The target is peptide deformylase from Candidatus Coatesbacteria.

Target sequence: MIFKIVIYGDPVLREFAGEVCEFNGELKDLAHNMVETLDYATGLGLAAPQVGISKRVIVVKFPVEGAEIDNDYSVLINPTLTISGENLIMEEGCLSFPEIFAEIPRRRFTEVEAFNISGEPVSGSYEELNARILQHEVDHLNGILFIDRMSKHTRKAIDSKLNELLKVSNKG

Starting minibinder: SPSVRAIRRERDRAKGVAVAAKYAPKLKTEADREELRRAAGSGNLYLFFVVLSRLSLENGVSIKENLL

Structure prediction before any mutation:
């Protein structure tokens, strides 16, 4: 099943997502549906709050040993990050912010500890693009949006676009 | 299923080729442009975005894609 991706203004995006305590069929269904949703969007990362589900589940389009759900995607449950290295500035776009793009500083290195959908521990060390993806998606689990990471100048420059998204979200 | 995997692979190749066509002209050298096109042609969208990400940094190119 393909989920509807929620847009900026939906309160779920600002929640602190709940820990997954049961590694059951409902979790497996969520994970497979998030993979299908991300695959349909042709994106590289998705967090459960972006599909209206306030749980600590992320999907990424790169291998995490032991967390692969198919050939192309990995699912991380209850992920925790250790970030390090210099800030790298790159353009980001988020599926919850249509047509909004900005330069975002992210730390160069990320170590992740998480669980797979069977509840088994997994870990990995990533850099640059994959480190950025993990930082972006875990931010969603903490109610942190990429607009919160923008420079003051950049954030002000998109005010009118953000107000338009809020109008659409409030009417939905 | 093998048919679902083939459809995904071809869609990913088509996406990579389309994005490469958008950004390759902004790269400074033919070697960089060829590297990007080769990555797109692989059908591995993850590898393609790794290559695009690196080349964009080296070339000062802004990438405007809703990927996250």
């Amino acid at each position: 099943m393909i989920f509807k991706i929620v847009i900026y203004g939906d309160p779920v995006l600002r929640e602190f997502a709940g820990e997954v305590c049961e590694f059951n069929g409902e979790l497996k269904d969520l994970a497979h549906n998030m993979v299908e949703t991300l695959d349909y969007a042709t994106g590289l990362g998705l967090a459960a709050p972006q599909v209206g589900i306030s749980k600590r589940v992320i999907v990424v389009k790169f291998p995490v040993e032991g967390a692969e759900i198919d050939n192309d995607y990995s699912v991380l449950i209850n992920p925790t990050l250790t970030i390090s290295g210099e800030n790298l500035i790159m353009e980001e776009g988020c599926l919850s912010f249509p047509e909004i793009f900005a330069e975002i500083p992210r730390r160069r290195f990320t170590e992740v500890e998480a669980f797979n959908i069977s509840g088994e521990p997994v870990s990995g060390s990533y850099e640059e693009l994959n480190a950025r993806i993990l930082q972006h998606e875990v931010d969603h689990l903490n109610g942190i949006l990429f607009i919160d990471r923008m420079s003051k100048h950049t954030r002000k420059a998109i005010d009118s676009k953000l107000n338009e998204l809020l109008k659409v979200s409030n009417k939905g | 299923s093998p048919s679902v995997r083939a459809i995904r692979r071809e869609r990913d190749r088509a996406k990579g080729v389309a994005v490469a066509a958008k950004y390759a002209p902004k790269l400074k050298t033919e070697a960089d442009r060829e590297e990007l096109r080769r990555a797109a042609g692989s059908g591995n969208l993850y590898l393609f975005f790794v290559v695009l990400s690196r080349l964009s940094l080296e070339n000062g190119v802004s990438i405007k894609e809703n990927l996250l």

All structures and binding changes here are computed from predicted interfaces, not measured.

## Round 1: L68R

Problem: The binder's C-terminal L68 packs against target L44, I133 and H136, and its backbone hydrogen-bonds to target Q50 and G93. Does L68R improve or worsen predicted binding?

Solution: It worsens it greatly, leaving no reliable binding pose. A long, charged arginine probably suits this largely hydrophobic pocket poorly.

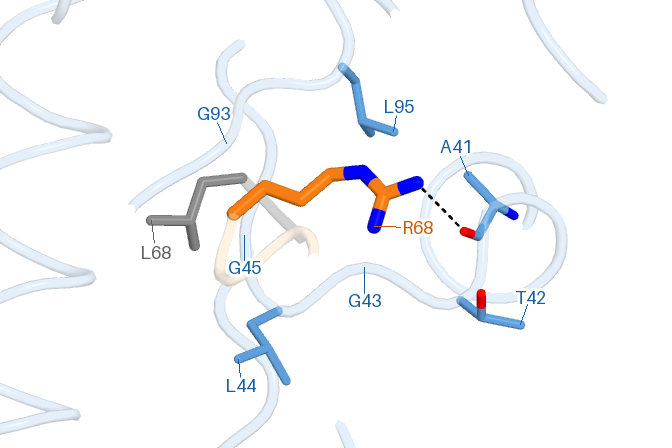
L68R near target L44, G45 and G93, with the old side chain gray, the new one orange and target residues blue. The close-ups each come from a single predicted structure, whose polar contacts are dashed; the discussion ignores those that don't recur across predictions.

## Round 2: R11L

Problem: R11, in the binder's first helix, forms a salt bridge with target D39. How does R11L compare with the best design so far?

Solution: It probably underperforms. Leucine makes no consistent target contact, and losing the charge pair is the likely cost.

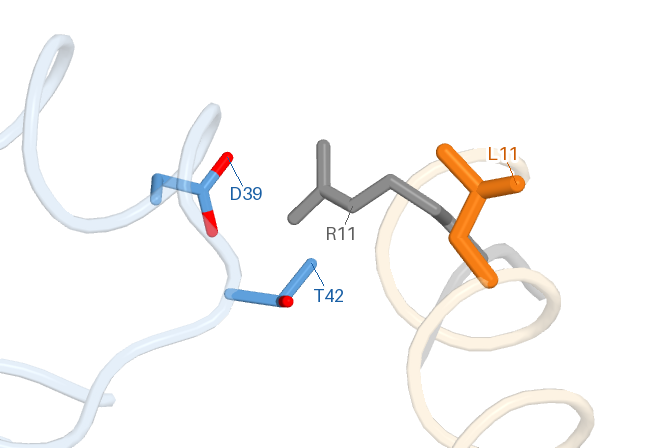
R11L beside target D39 and T42.

## Round 3: L57A and N66D

Problem: Binder L57, in the third helix, grazes target I89 and M90. N66, in the binder's tail loop, hydrogen-bonds to the backbone of target C94 and F97 and rests on F101. How do L57A and N66D change predicted affinity?

Solution: They lower it sharply, and no dependable pose emerges. This round cannot separate the two mutations.

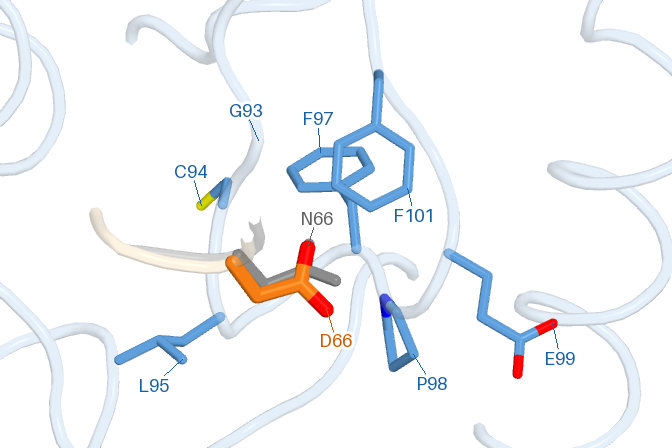
N66D near target C94, F97 and F101.

## Round 4: S56F

Problem: S56, in the binder's third helix, only brushes target M90. Does S56F leave predicted affinity intact?

Solution: No, it drops steeply, and the binder cannot be placed with confidence. There may be too little room for the ring.

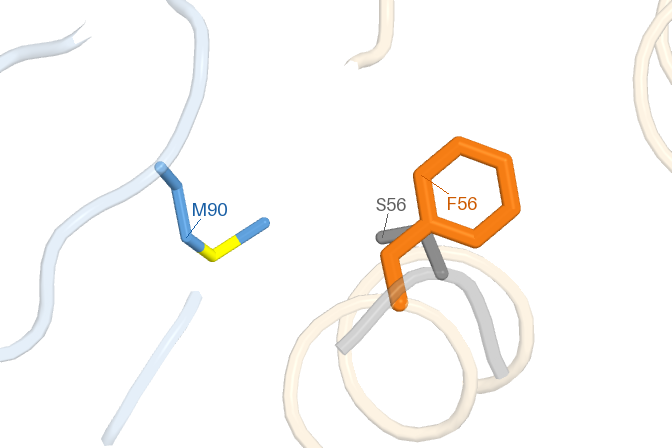
S56F beside target M90.

## Round 5: R8Y

Problem: R8, in the binder's first helix, forms salt bridges with target D39, D70 and D72. What does R8Y do to recognition?

Solution: Predicted recognition suffers. Tyrosine only grazes target D39, and this acidic patch probably needs a positive partner.

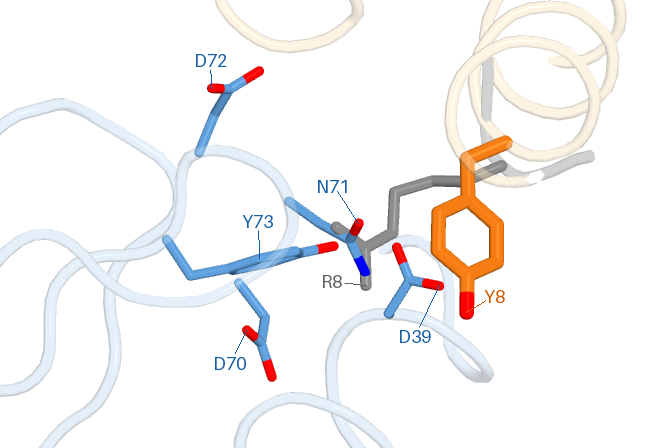
R8Y near target D39, D70 and D72.

## Round 6: S56V

Problem: Binder S56 lies at the edge of target M90. Does S56V improve or worsen predicted binding?

Solution: It worsens it greatly, again without a reliable pose. Both a large and a modest hydrophobic residue fare badly, suggesting a preference for something small or polar, though the sparse contacts do not explain why.

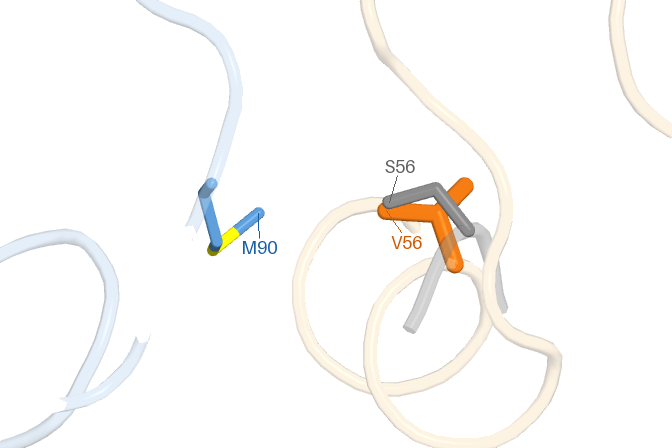
S56V next to target M90.

## Round 7: K64G

Problem: K64, in the binder's tail, forms a salt bridge with target E91 and lies against F101. How does K64G compare with the best design so far?

Solution: It probably underperforms. The backbones of binder G64 and I63 now hydrogen-bond to target E91, and binder S53 meets target M90. These gains apparently cannot replace the lysine's contacts, and glycine may also loosen the tail.

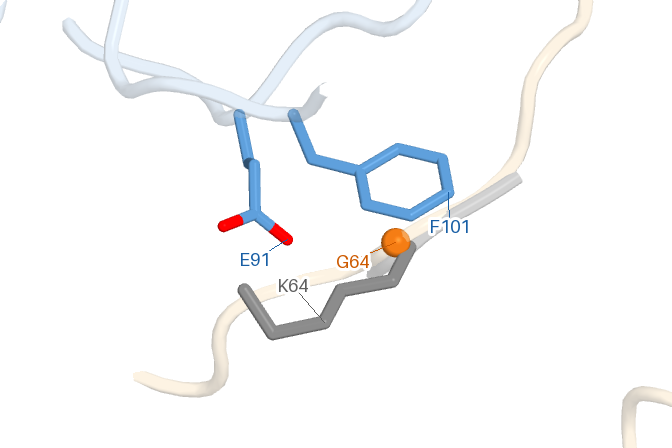
K64G near target E91 and F101.

## Round 8: Y46F and I63Y

Problem: Y46, in the binder's third helix, packs against target K61, F62 and N130 and hydrogen-bonds to N130. Binder I63, in the tail, skims target E91. How do Y46F and I63Y change predicted affinity?

Solution: They raise it, and both are carried forward. F46 keeps the packing without the hydrogen bond, while Y63 still only skims target E91. Binder R8 gains target Y73, and binder S53 eases off target L129. The contacts do not show which mutation helps.

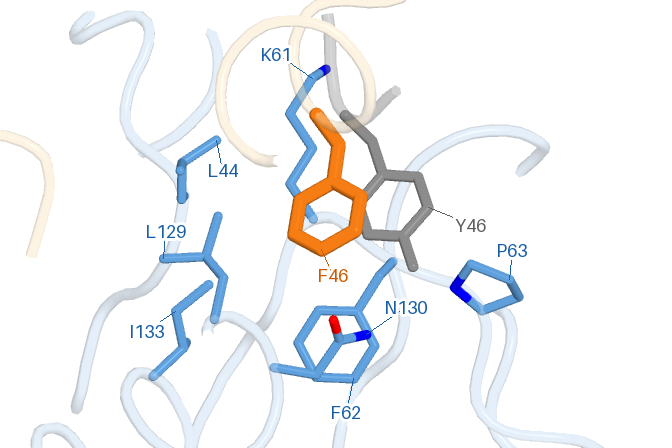
Y46F among target K61, F62 and N130.

## Round 9: E65L

Problem: E65, in the binder's tail, lightly touches target G93 and F101. Does E65L leave predicted affinity intact?

Solution: No, it drops sharply, with no trustworthy pose. Such slight contacts do not account for the loss.

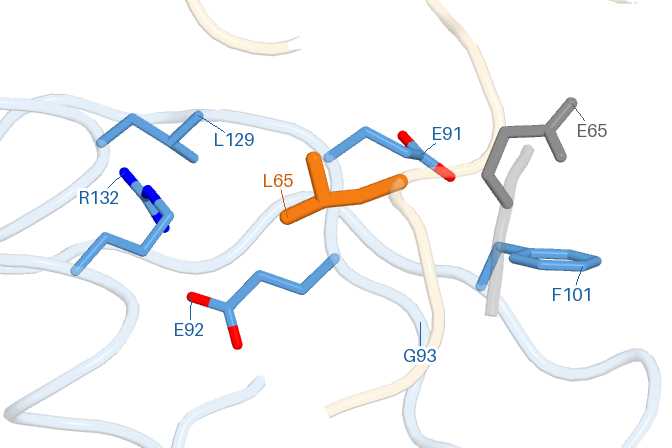
E65L, overlaid on the earlier design's pose, near target G93, F101 and R132.

## Round 10: L45Q and S53M

Problem: In the binder's third helix, L45 rests on target K61, and S53 grazes target M90 and L129. What do L45Q and S53M do to recognition?

Solution: Predicted recognition suffers badly. Q45 hydrogen-bonds to target K61, and M53 packs against target M90 and L129. However, binder F46 loses target K61, and binder N66 loses its bond to target C94. These losses may outweigh the gains, but neither mutation can be singled out.

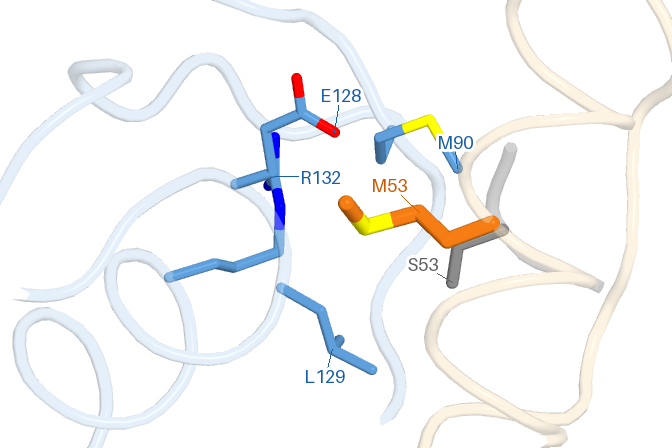
S53M near target M90, E128, L129 and R132.

## Round 11: L57G and K64I

Problem: Binder L57 brushes target I89, and binder K64 lies against target F101. Do L57G and K64I improve or worsen predicted binding?

Solution: They worsen it greatly, leaving the pose uncertain. Glycine could weaken the helix and isoleucine removes a charge near target E91, so either could contribute.

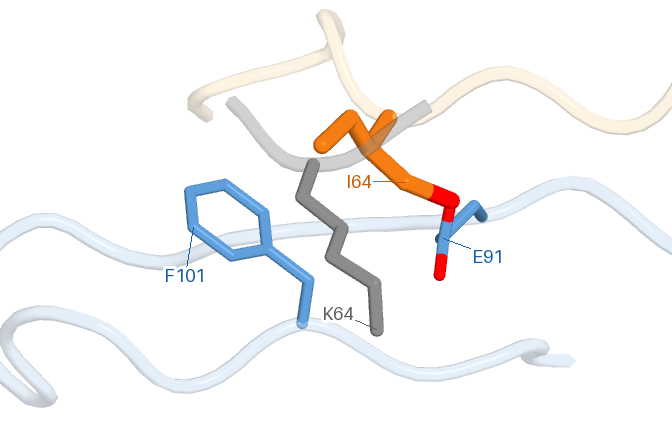
K64I near target E91 and F101.

## Round 12: N66D

Problem: Binder N66 hydrogen-bonds to the backbone of target C94 and F97 and packs against C94 and F101. How does N66D alone compare with the best design so far?

Solution: It probably underperforms by a wide margin, with no reliable pose. Unlike asparagine, aspartate's side chain cannot donate hydrogen bonds to backbone carbonyls. That may also be enough to explain round 3.

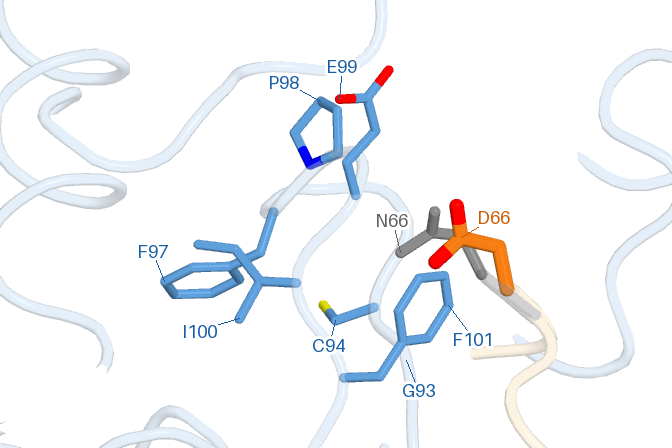
N66D beside target C94, F97 and F101.

## Round 13: L57I and L68N

Problem: Binder L57 skims target I89, while binder L68 sits against target L44, I133 and H136. How do L57I and L68N change predicted affinity?

Solution: They lower it steeply, and no convincing pose appears. A polar residue in the leucine's pocket is a plausible cause, but L57I may contribute.

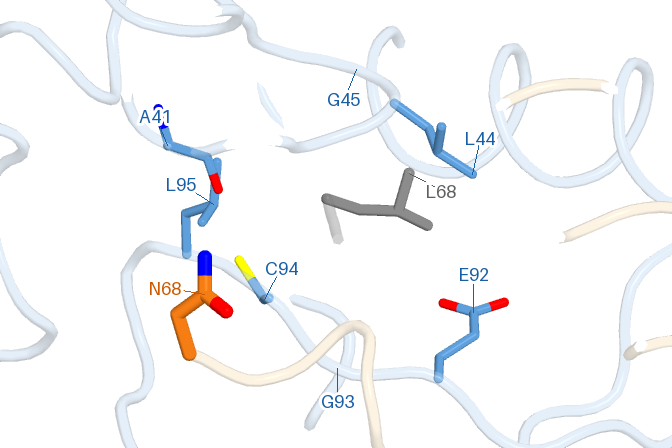
L68N, overlaid on the earlier design's pose, near target L44, G45 and G93.

## Round 14: F46Y

Problem: Binder F46 packs against target K61, F62 and N130. Does F46Y leave predicted affinity intact?

Solution: No, it drops, although the hydrogen bond to target N130 returns and binder L68 gains target E92. Since Y63 stays, this suggests Y46F helped in round 8. Tyrosine may be too bulky here.

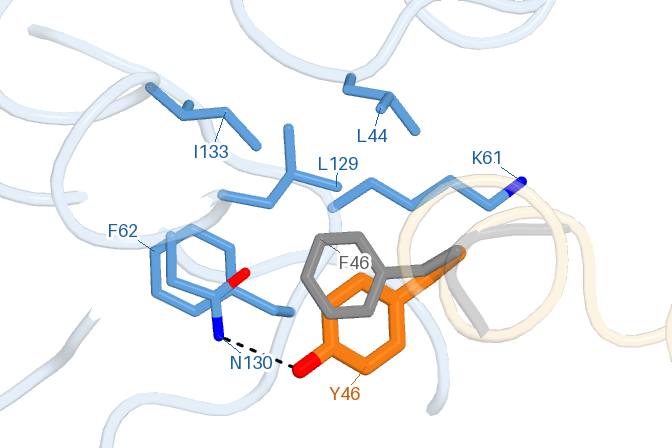
F46Y among target K61, F62 and N130.

## Round 15: F46N

Problem: The ring of binder F46 lies against target K61, F62 and N130. What does F46N do to recognition?

Solution: Predicted recognition improves greatly, and N46 is carried forward. It packs against target K61 and hydrogen-bonds to both that residue's backbone and target N130. Binder R5 also reaches target N71. A compact amide probably satisfies these polar groups without a ring's crowding.

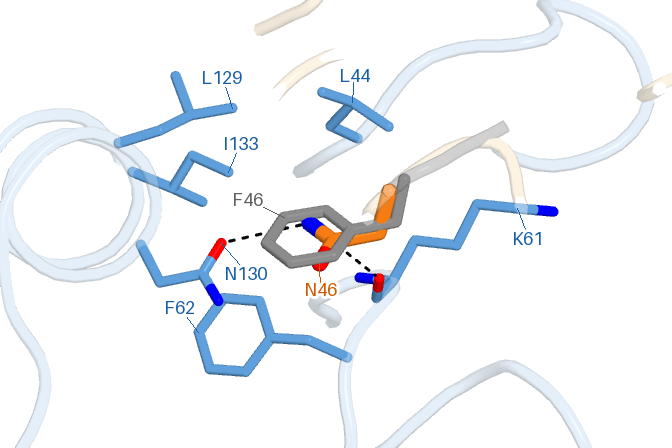
F46N near target K61, F62 and N130.

## Round 16: R8K and L68N

Problem: Binder R8 pairs with target D39, D70 and D72 and touches Y73. Binder L68 occupies the pocket at target L44, I133 and H136. Do R8K and L68N improve or worsen predicted binding?

Solution: They worsen it greatly, with no dependable pose. Lysine keeps the charge and L68N also features in round 13, so suspicion falls on L68N, though it is never tested alone.

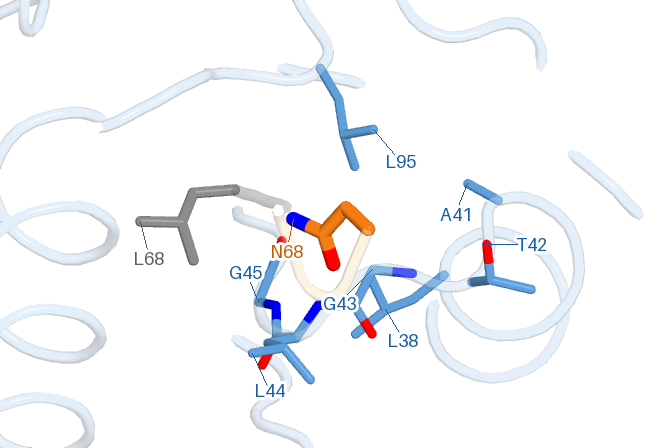
L68N, overlaid on the earlier design's pose, near target T42, L44 and G45.

## Round 17: L45Y

Problem: Binder L45 rests on target K61. How does L45Y compare with the best design so far?

Solution: It probably underperforms. Y45 packs against target L44 and K61 and hydrogen-bonds to the backbone of T42. However, binder K15 loses its backbone bond and packing with target T42, and binder R11 stops packing against target D39. The ring may displace these first-helix side chains.

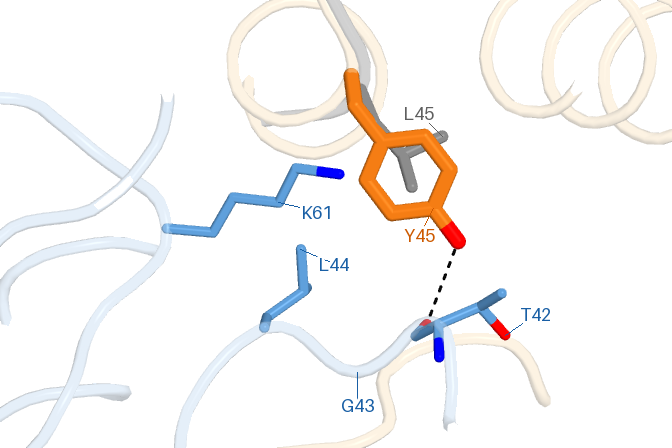
L45Y near target T42, L44 and K61.

## Round 18: S53Y

Problem: Binder S53 packs against target L129. How does S53Y change predicted affinity?

Solution: It raises it, and Y53 is carried forward. Tyrosine spans target M90, E128, L129 and R132 and hydrogen-bonds to R132. Binder S56 and L57 settle against target M90, though binder L68 loses its backbone bond to target G93. The ring probably fills space that serine leaves empty.

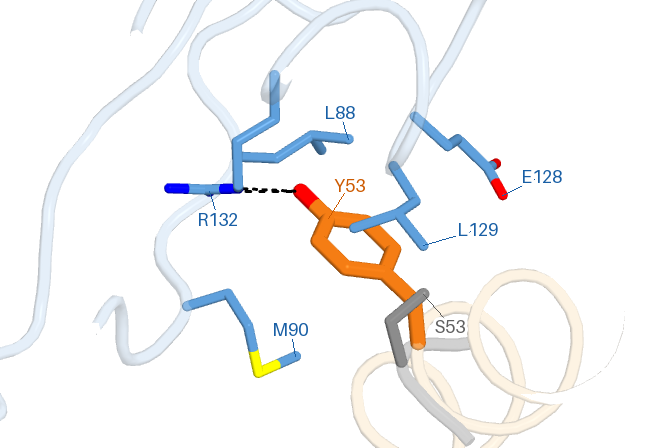
S53Y among target M90, E128, L129 and R132.

## What the target wants

The best design overall carries Y46N, S53Y and I63Y. It is predicted to bind far better than the start, with a confidently modelled interface.

Final sequence: SPSVRAIRRERDRAKGVAVAAKYAPKLKTEADREELRRAAGSGNLNLFFVVLYRLSLENGVSYKENLL

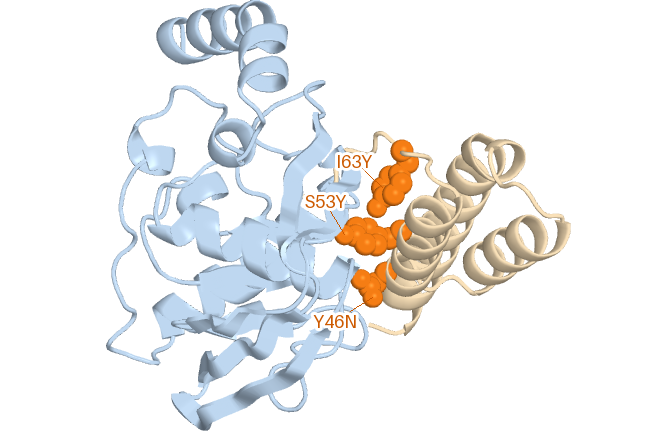
The final complex, with the target pale blue, the binder pale orange and side chains that differ from the start as orange spheres.

In the binder's first helix, the predictions favor arginines at 8 and 11, facing the acidic patch of target D39, D70 and D72. In the third helix, they favor leucine at 45, a compact amide at 46 bridging target K61 and N130, tyrosine at 53 reaching target M90 and R132, and serine at 56.

In the binder's tail, they favor K64 against target F101, N66 bonded to the target backbone around C94, and hydrophobic L68 against target L44, I133 and H136. Binder E65 is also worth keeping, while the value of Y63 remains unresolved.

The predictions argue against removing the binder's positive charges at 8, 11 or 64, and against tyrosine at 45 or 46, hydrophobic replacements at 56 or 65, aspartate at 66, and charged or probably polar residues at 68.